Tuning a helical minibinder against a fungal glutathione peroxidase

The target, a glutathione peroxidase from Agaricomycetes: MSAKDLVEKAIGGHQIAIFSKSYCPYCKRAKQLLKDNYPDATSVIYELDEMGEGSDIQAYLLQKTGQRTVPNVFIGQEHIGGCDDTVKAHSTKAIAPLLK

The starting binder, 93 residues long: GRERRARRRVARADRRLDRILRRGQRELERAPPAEQEALYVAAFAELQRVEERLERRVADPVGKRVYLQSAGKSDRRDRRLARFAARLRRRNQ

A model of the two together, with the target as the first chain:
Amino acid sequence: MSAKDLVEKAIGGHQIAIFSKSYCPYCKRAKQLLKDNYPDATSVIYELDEMGEGSDIQAYLLQKTGQRTVPNVFIGQEHIGGCDDTVKAHSTKAIAPLLK
Amino acid sequence: GRERRARRRVARADRRLDRILRRGQRELERAPPAEQEALYVAAFAELQRVEERLERRVADPVGKRVYLQSAGKSDRRDRRLARFAARLRRRNQ
Repeated sequence: MSAKDLVEKAIGGHQIAIFSKSYCPYCKRAKQLLKDNYPDATSVIYELDEMGEGSDIQAYLLQKTGQRTVPNVFIGQEHIGGCDDTVKAHSTKAIAPLLK
Repeated sequence: GRERRARRRVARADRRLDRILRRGQRELERAPPAEQEALYVAAFAELQRVEERLERRVADPVGKRVYLQSAGKSDRRDRRLARFAARLRRRNQ
């Protein structure tokens, strides 16, 4: 399965898709925030540093969104951004409407 | 032109990322265990700011292609960061 197919399936098939690295403290923060506040949302997390396809996925994400860095967060098929963007979206109550 | 400029920006960012990582590793190795996680988070933040700035400066299609061609160096840095994170988890257990 190509990196494009993996990314689009994750985004299209889940309310929350997080492209992450297991050692990243901002990824840990974003994952915890979303788990604590939206536990019923369908979600998928790809730990790119633990996948053979990880570099190809990051390359595709850069082409798709302009963002190569992690966490790279999608909610309701919309590109939210990184950790700061996710925290801001939560604090401004912008996430819940995207989950309907 | 644009390709040569993008190559210079990517190369400069790569050198800066390597310097930050090497400095961060030395600081972590010297630091008491209680300070190590905060130092790791600070170094990671600095690395991420450099990468985010590069993304903005190479956002055009030519720049993105040049950036993608250089991504192999990122894998080496990822492995070094993963090793440090694993060490921190073992110490904190």

The site ran across the target's Lys21 to Tyr26, a helical face from Ser55 to Thr65, and the following loop through Arg68, Thr69 and Val70. The binder's second helix set Tyr40 and Phe44 against the first stretch, and Gln48 and Glu55 along the loop. Its third helix reached the helical face with Tyr67 and Leu68, then passed over the target's Tyr23. All structures and outcomes here are predictions, with no binding measurement behind them. Every swap was in the binder, made on the incumbent, the best design up to that point.

1. The first candidate was Val41Tyr/Ala85Met. Val41 had rested on the target's Pro25, and Ala85 on its Tyr23. Predicted engagement fell, and the starting design stayed. No reliable pose emerged; either larger side chain may have crowded a snug contact.

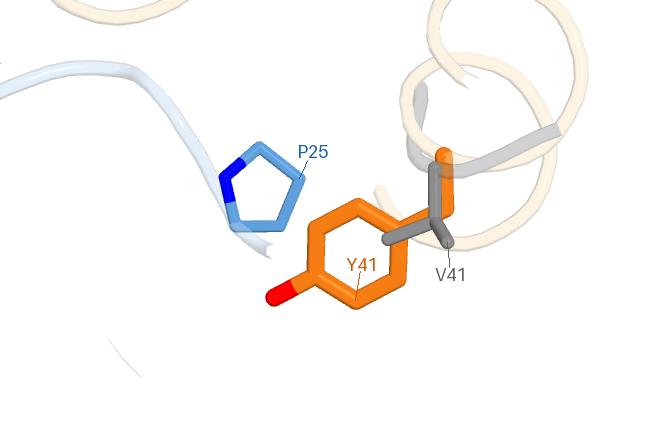
Val41Tyr beside the target's Pro25, with the old side chain gray, the new one orange and target residues blue. Throughout, dashed lines are the polar contacts of just the one model drawn; the text counts only contacts that most of the models share.

2. In Arg22Glu/Lys64Arg/Arg91Ala, only the binder's Lys64 had reached the target, grazing Leu62, Gln63 and Gly66. The interface was likely better, and this became the incumbent. Arg64 hydrogen-bonded to the backbone of the target's Gln63 and Thr65, as suits a guanidinium at a helix end, and Glu55 gained a bond to the target's Thr69. The two remote swaps shed positive charge and may have shared the credit.

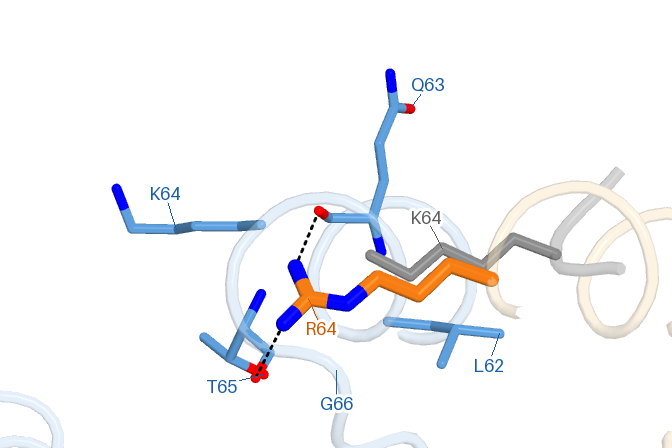
Lys64Arg with the target's Leu62 to Gly66.

3. Phe44Tyr/Arg64Met changed that arginine and the ring lying across the target's Tyr23, Cys24, Pro25 and Tyr26. The pair seemed to hurt modelled binding and was dropped. Tyr44 kept the same neighbours, while Met64 merely leaned on the target's Leu62. The lost backbone bonds or an awkwardly placed hydroxyl could have been responsible.

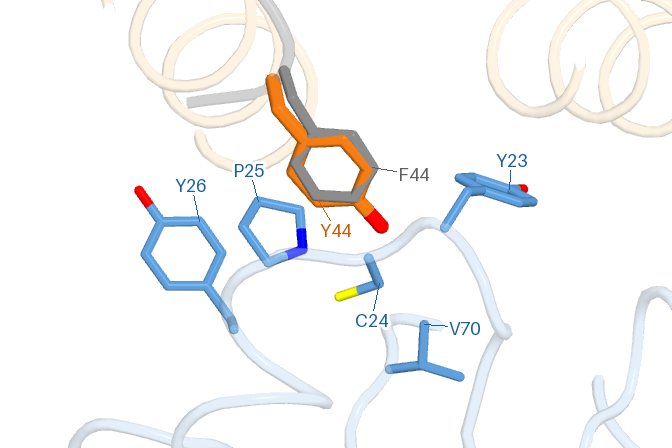
Phe44Tyr with the target's Tyr23 to Tyr26 and Val70.

4. Next came Asp75Pro/Leu81Glu. Asp75 had bonded to the target's Ser55 and Arg68, and Leu81 had covered its Tyr23. The result was predicted to be a far poorer binder. Glu81 found the target's Lys21, but Pro75 held nothing and Phe44 lost part of its seat. One new salt bridge apparently could not repay these losses, and proline probably strained the helix.

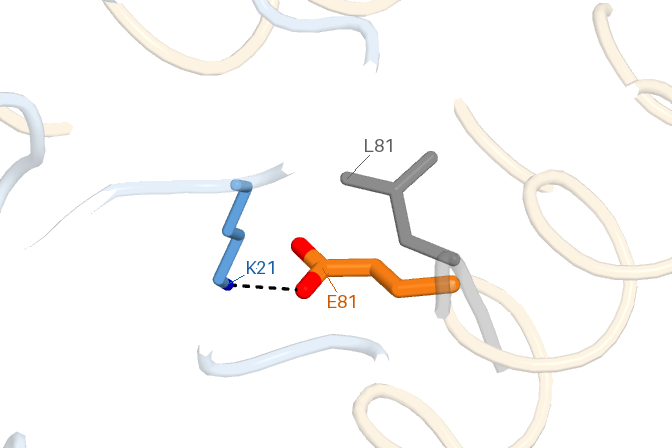
Leu81Glu and the target's Lys21, with the old binder laid onto the new pose.

5. Glu52Ser/Ser74Trp/Ala85Ser altered residues that had brushed the target's Thr69, touched its Arg68 and sat on its Tyr23, respectively. The candidate was expected to bind less tightly. Trp74 added contact with the target's Leu62 and both serines kept the old partners, but Glu55 lost its side-chain bond to the target's Thr69. That loss, or two serines softening the helices, may have outweighed the extra packing.

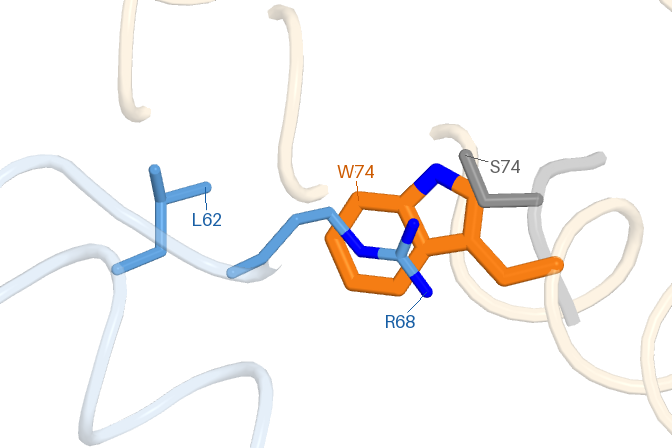
Ser74Trp with the target's Leu62 and Arg68.

6. Ala11Arg/Glu22Arg/Pro61Ala involved no residue in steady contact with the target. Predicted engagement dropped sharply. The new residues made no contacts either, and Arg64's lost bond to the target's Gln63 hardly explains so much. Added positive charge, or removing a proline from the start of the third helix, may have acted indirectly.

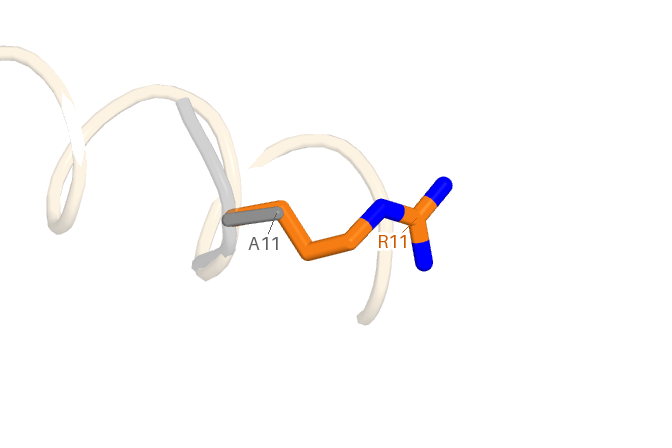
Ala11Arg, with no target residue near enough to draw.

7. Arg64Gln/Ser74Trp replaced the arginine bonded to the target's helix end and the serine against its Arg68. The interface was likely about as good, and the incumbent stayed. Gln64 bonded to the backbone of the target's Leu62, and Trp74 lay on its Arg68. A neutral hydrogen-bond donor may therefore serve at 64, although the swaps could have offset each other.

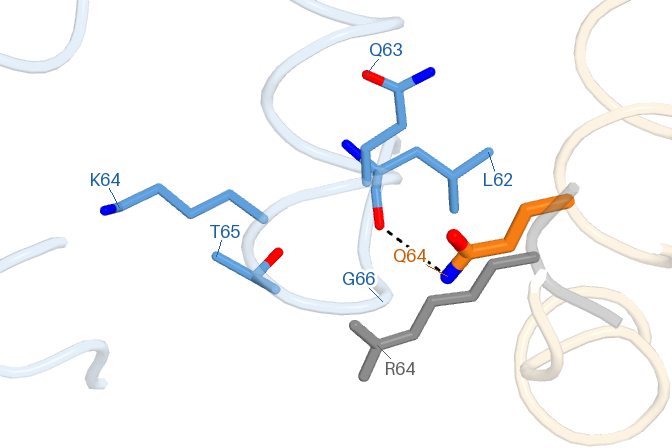
Arg64Gln with the target's Leu62 to Gly66.

8. Phe44Gly/Leu81Ile changed two residues that had packed against the target's Tyr23, with Phe44 also spanning Cys24 to Tyr26. These swaps seemed to hurt modelled binding badly, and no dependable pose remained. Deleting the ring was the likelier cause, since glycine leaves that surface uncovered, though isoleucine was not tested alone.

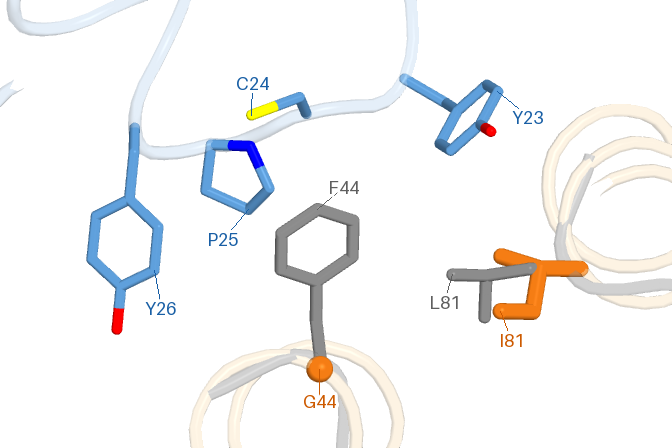
Phe44Gly/Leu81Ile with the target's Tyr23 to Tyr26, the variant laid onto the earlier design's pose.

9. In Ala45Gly/Arg49Ala, Ala45 had just grazed the target's Tyr26 and Arg49 had no steady partner. The pair was predicted to give a better binder and was carried forward. The contacts were essentially unchanged and offer no explanation. More room beside the target's ring, or less positive charge, might have helped.

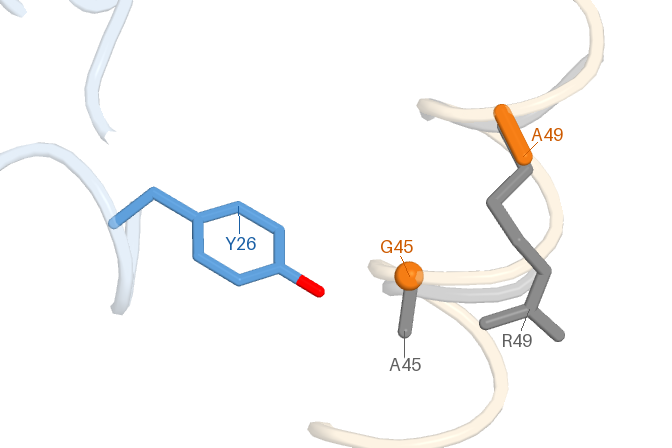
Ala45Gly/Arg49Ala near the target's Tyr26.

10. Leu68Tyr/Arg89Lys changed a leucine seated on the target's Ala59 and Leu62, and an arginine outside the interface. Binding was expected to be much weaker. Tyr68 touched only the target's Ala59, and Glu55 lost a bond to its Thr69. With Lys89 a conservative, noncontacting swap, the ring's poor fit on this aliphatic patch was the more plausible cause.

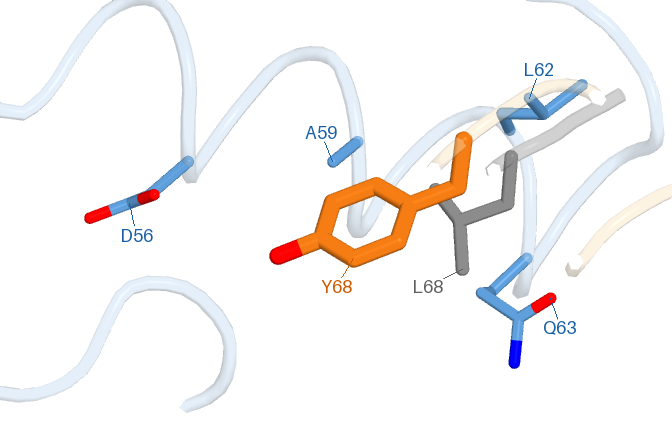
Leu68Tyr with the target's Asp56, Ala59, Leu62 and Gln63.

11. Tyr40Leu/Asp78Ile followed. Tyr40 had bonded to the backbone of the target's Tyr23 and touched its Pro25, while Asp78 had bridged its Lys21 and Arg68. Predicted engagement was reduced. Leu40 made no steady contact, and Ile78 only packed on the target's Tyr23. Losing an aromatic contact and the partner for two basic residues probably both counted.

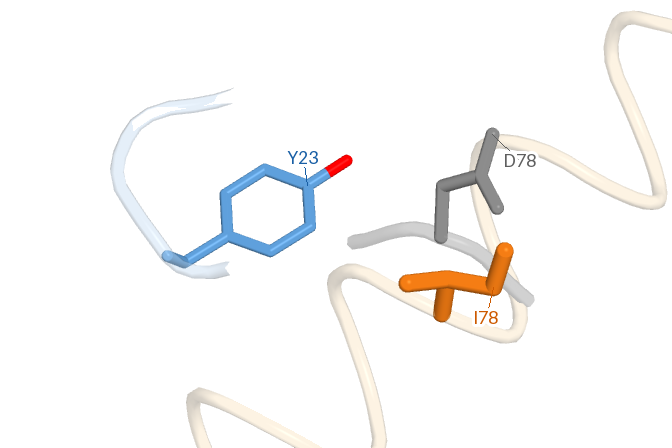
Asp78Ile and the target's Tyr23, with the old binder laid onto the new pose.

12. Glu55Asp/Arg64Glu altered two residues that had gripped the target's backbone, Glu55 at Arg68 and Thr69, and Arg64 at Gln63 and Thr65. The interface was likely far worse. Asp55 formed a salt bridge with the target's Arg68 instead, and Glu64 shifted to its Ala59. Aspartate was presumably too short for the original bonds, and glutamate cannot donate hydrogen bonds to carbonyls.

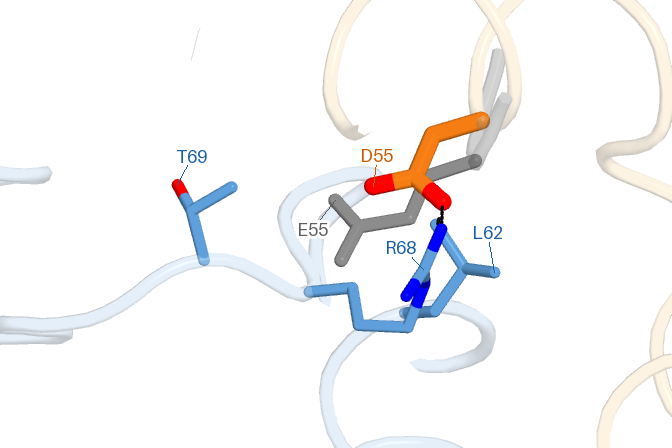
Glu55Asp with the target's Leu62, Arg68 and Thr69, the old binder laid onto the new pose.

13. Glu55His/Ala82Ile replaced the same loop-binding glutamate and an alanine against the target's Tyr23. Modelled binding seemed to suffer severely, with no trustworthy pose. Histidine is a poor substitute for a carboxylate accepting several hydrogen bonds, and isoleucine may also have crowded the tyrosine.

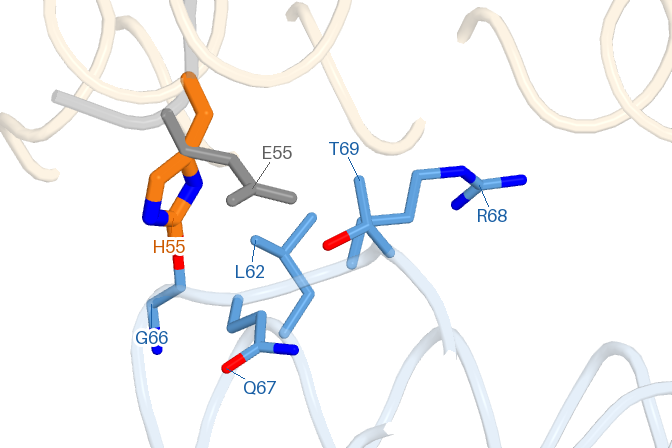
Glu55His with the target's Leu62 and Gly66 to Thr69.

14. Gly45Glu/Ala85Lys changed small residues facing the target's Tyr26 and Tyr23, respectively. This was predicted to leave a far poorer binder. Both new side chains packed on those rings, but Arg64 and Tyr67 lost contacts farther along the interface. Long charged groups in close quarters may have nudged the binder out of place.

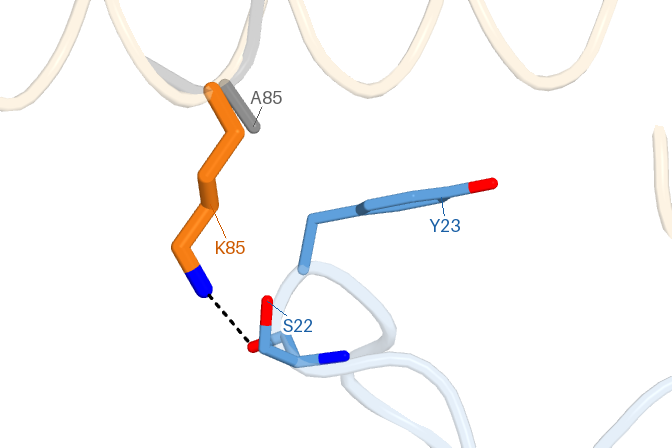
Ala85Lys with the target's Ser22 and Tyr23.

15. In Asp14Gln/Tyr40Phe, Asp14 had no steady target contact, while Tyr40 had bonded to the backbone of the target's Tyr23 and touched its Pro25. The candidate was expected to bind more tightly and became the incumbent. Phe40 gave up the hydrogen bond and packed on the target's Tyr23 itself. Ring contact may have been worth more than the hydroxyl, though the remote Gln14 could have contributed.

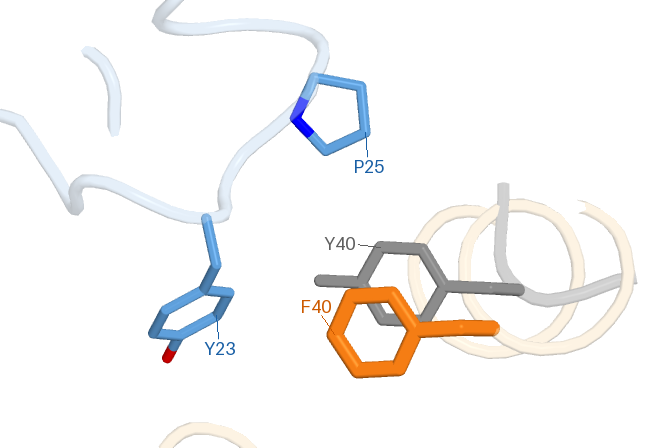
Tyr40Phe with the target's Tyr23 and Pro25.

16. Phe40Tyr/Glu51Val changed that ring and a glutamate that had paired with the target's Arg68 and touched its Thr69. Predicted engagement declined. Tyr40 recovered its old contacts, but Val51 could form no salt bridge, and Glu55 lost its side-chain bond to the target's Thr69. This fitted a preference for Phe40, an acid at 51, or both.

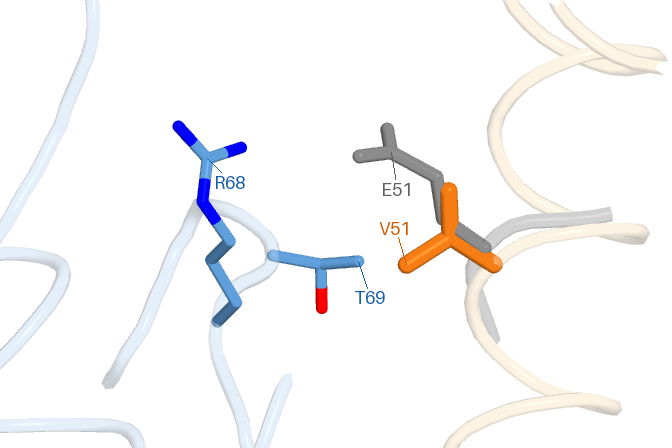
Glu51Val with the target's Arg68 and Thr69.

17. Tyr67Asp/Asp75Leu replaced a ring on the target's Leu62 and an acid paired with its Arg68. The interface was likely much worse. Asp67 took over the salt bridge, while Leu75 found no steady partner. Relocating the charge apparently could not make up for stripping hydrophobic cover from the target's helix.

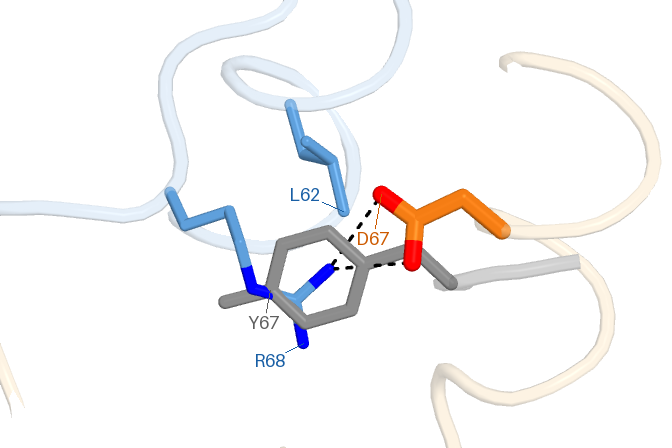
Tyr67Asp with the target's Leu62 and Arg68.

18. Arg64Glu/Leu68Lys changed the arginine at the target's helix end and the leucine on its Ala59 and Leu62. The swaps seemed very damaging to modelled binding. Glu64 touched the target's Ala59 and Gln63 without hydrogen bonds, Lys68 kept only Ala59, and the binder's hold on the target's Thr69 loosened. Both charges probably suited these surfaces poorly.

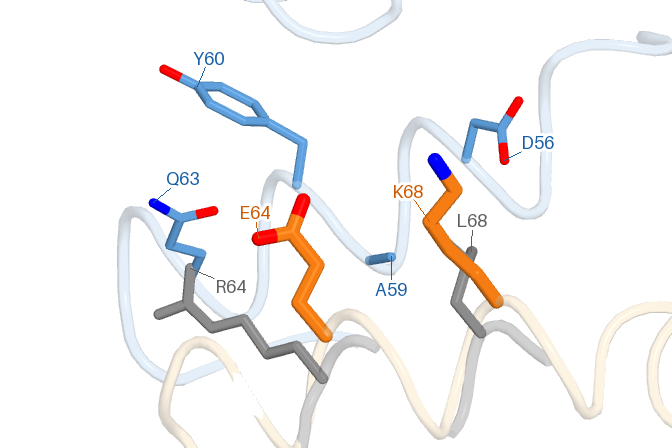
Arg64Glu/Leu68Lys with the target's Asp56, Ala59, Tyr60 and Gln63, the old binder laid onto the new pose.

19. Phe44Thr/Gly45Asn altered the ring spanning the target's Tyr23 to Tyr26 and the glycine beside it. A far poorer binder was predicted. Thr44 reached only the target's Pro25, and Asn45 touched its Tyr26. As with glycine at 44, a small side chain presumably could not replace the broad aromatic contact.

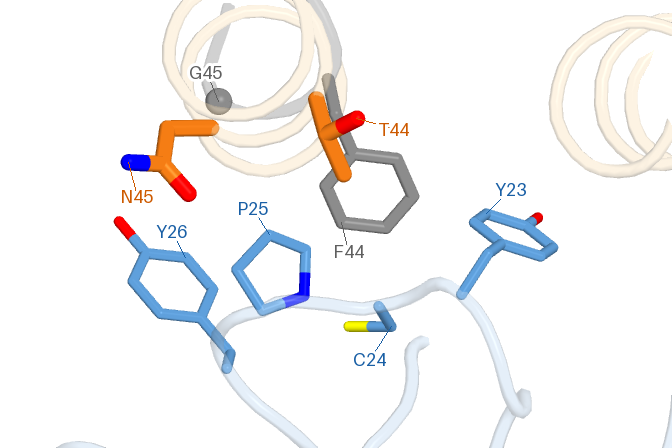
Phe44Thr/Gly45Asn with the target's Tyr23 to Tyr26.

The best design was candidate 15, carrying Asp14Gln/Arg22Glu/Tyr40Phe/Ala45Gly/Arg49Ala/Lys64Arg/Arg91Ala. It had a confidently modelled interface and was predicted to bind far better than the start.

Its sequence: GRERRARRRVARAQRRLDRILERGQRELERAPPAEQEALFVAAFGELQAVEERLERRVADPVGRRVYLQSAGKSDRRDRRLARFAARLRRANQ

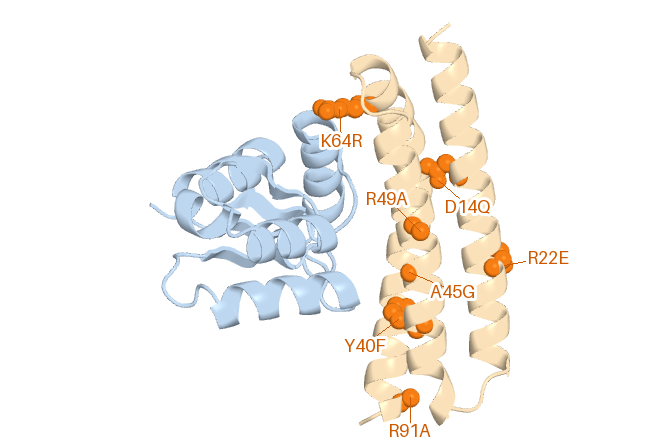
The final complex, with the target pale blue, the binder pale orange and side chains that differ from the start as orange spheres.

The predictions favored hydrophobic cover for the target's Tyr23 to Tyr26, supplied by the binder's Phe44, Phe40, Val41 and Leu81, with small residues at 45 and 85. On the target's Ala59 and Leu62 they favored the binder's Leu68 and Tyr67, with a hydrogen-bond donor at 64, arginine or possibly glutamine, reaching the backbone nearby.

The target's loop was best served by a full-length glutamate at binder position 55, bonded to Arg68 and Thr69. Gln48, never varied, held the backbone of the target's Val70. The binder's Glu51, Asp75 and Asp78 surrounded the target's Arg68, with Asp78 also meeting its Lys21.

The predictions argued against shrinking Phe44, enlarging 45 or 85, removing those acids, or putting glutamate at 64 or charge at 67 and 68. They also hinted against surplus arginine away from the interface. Since every candidate combined swaps, each preference remains an inference.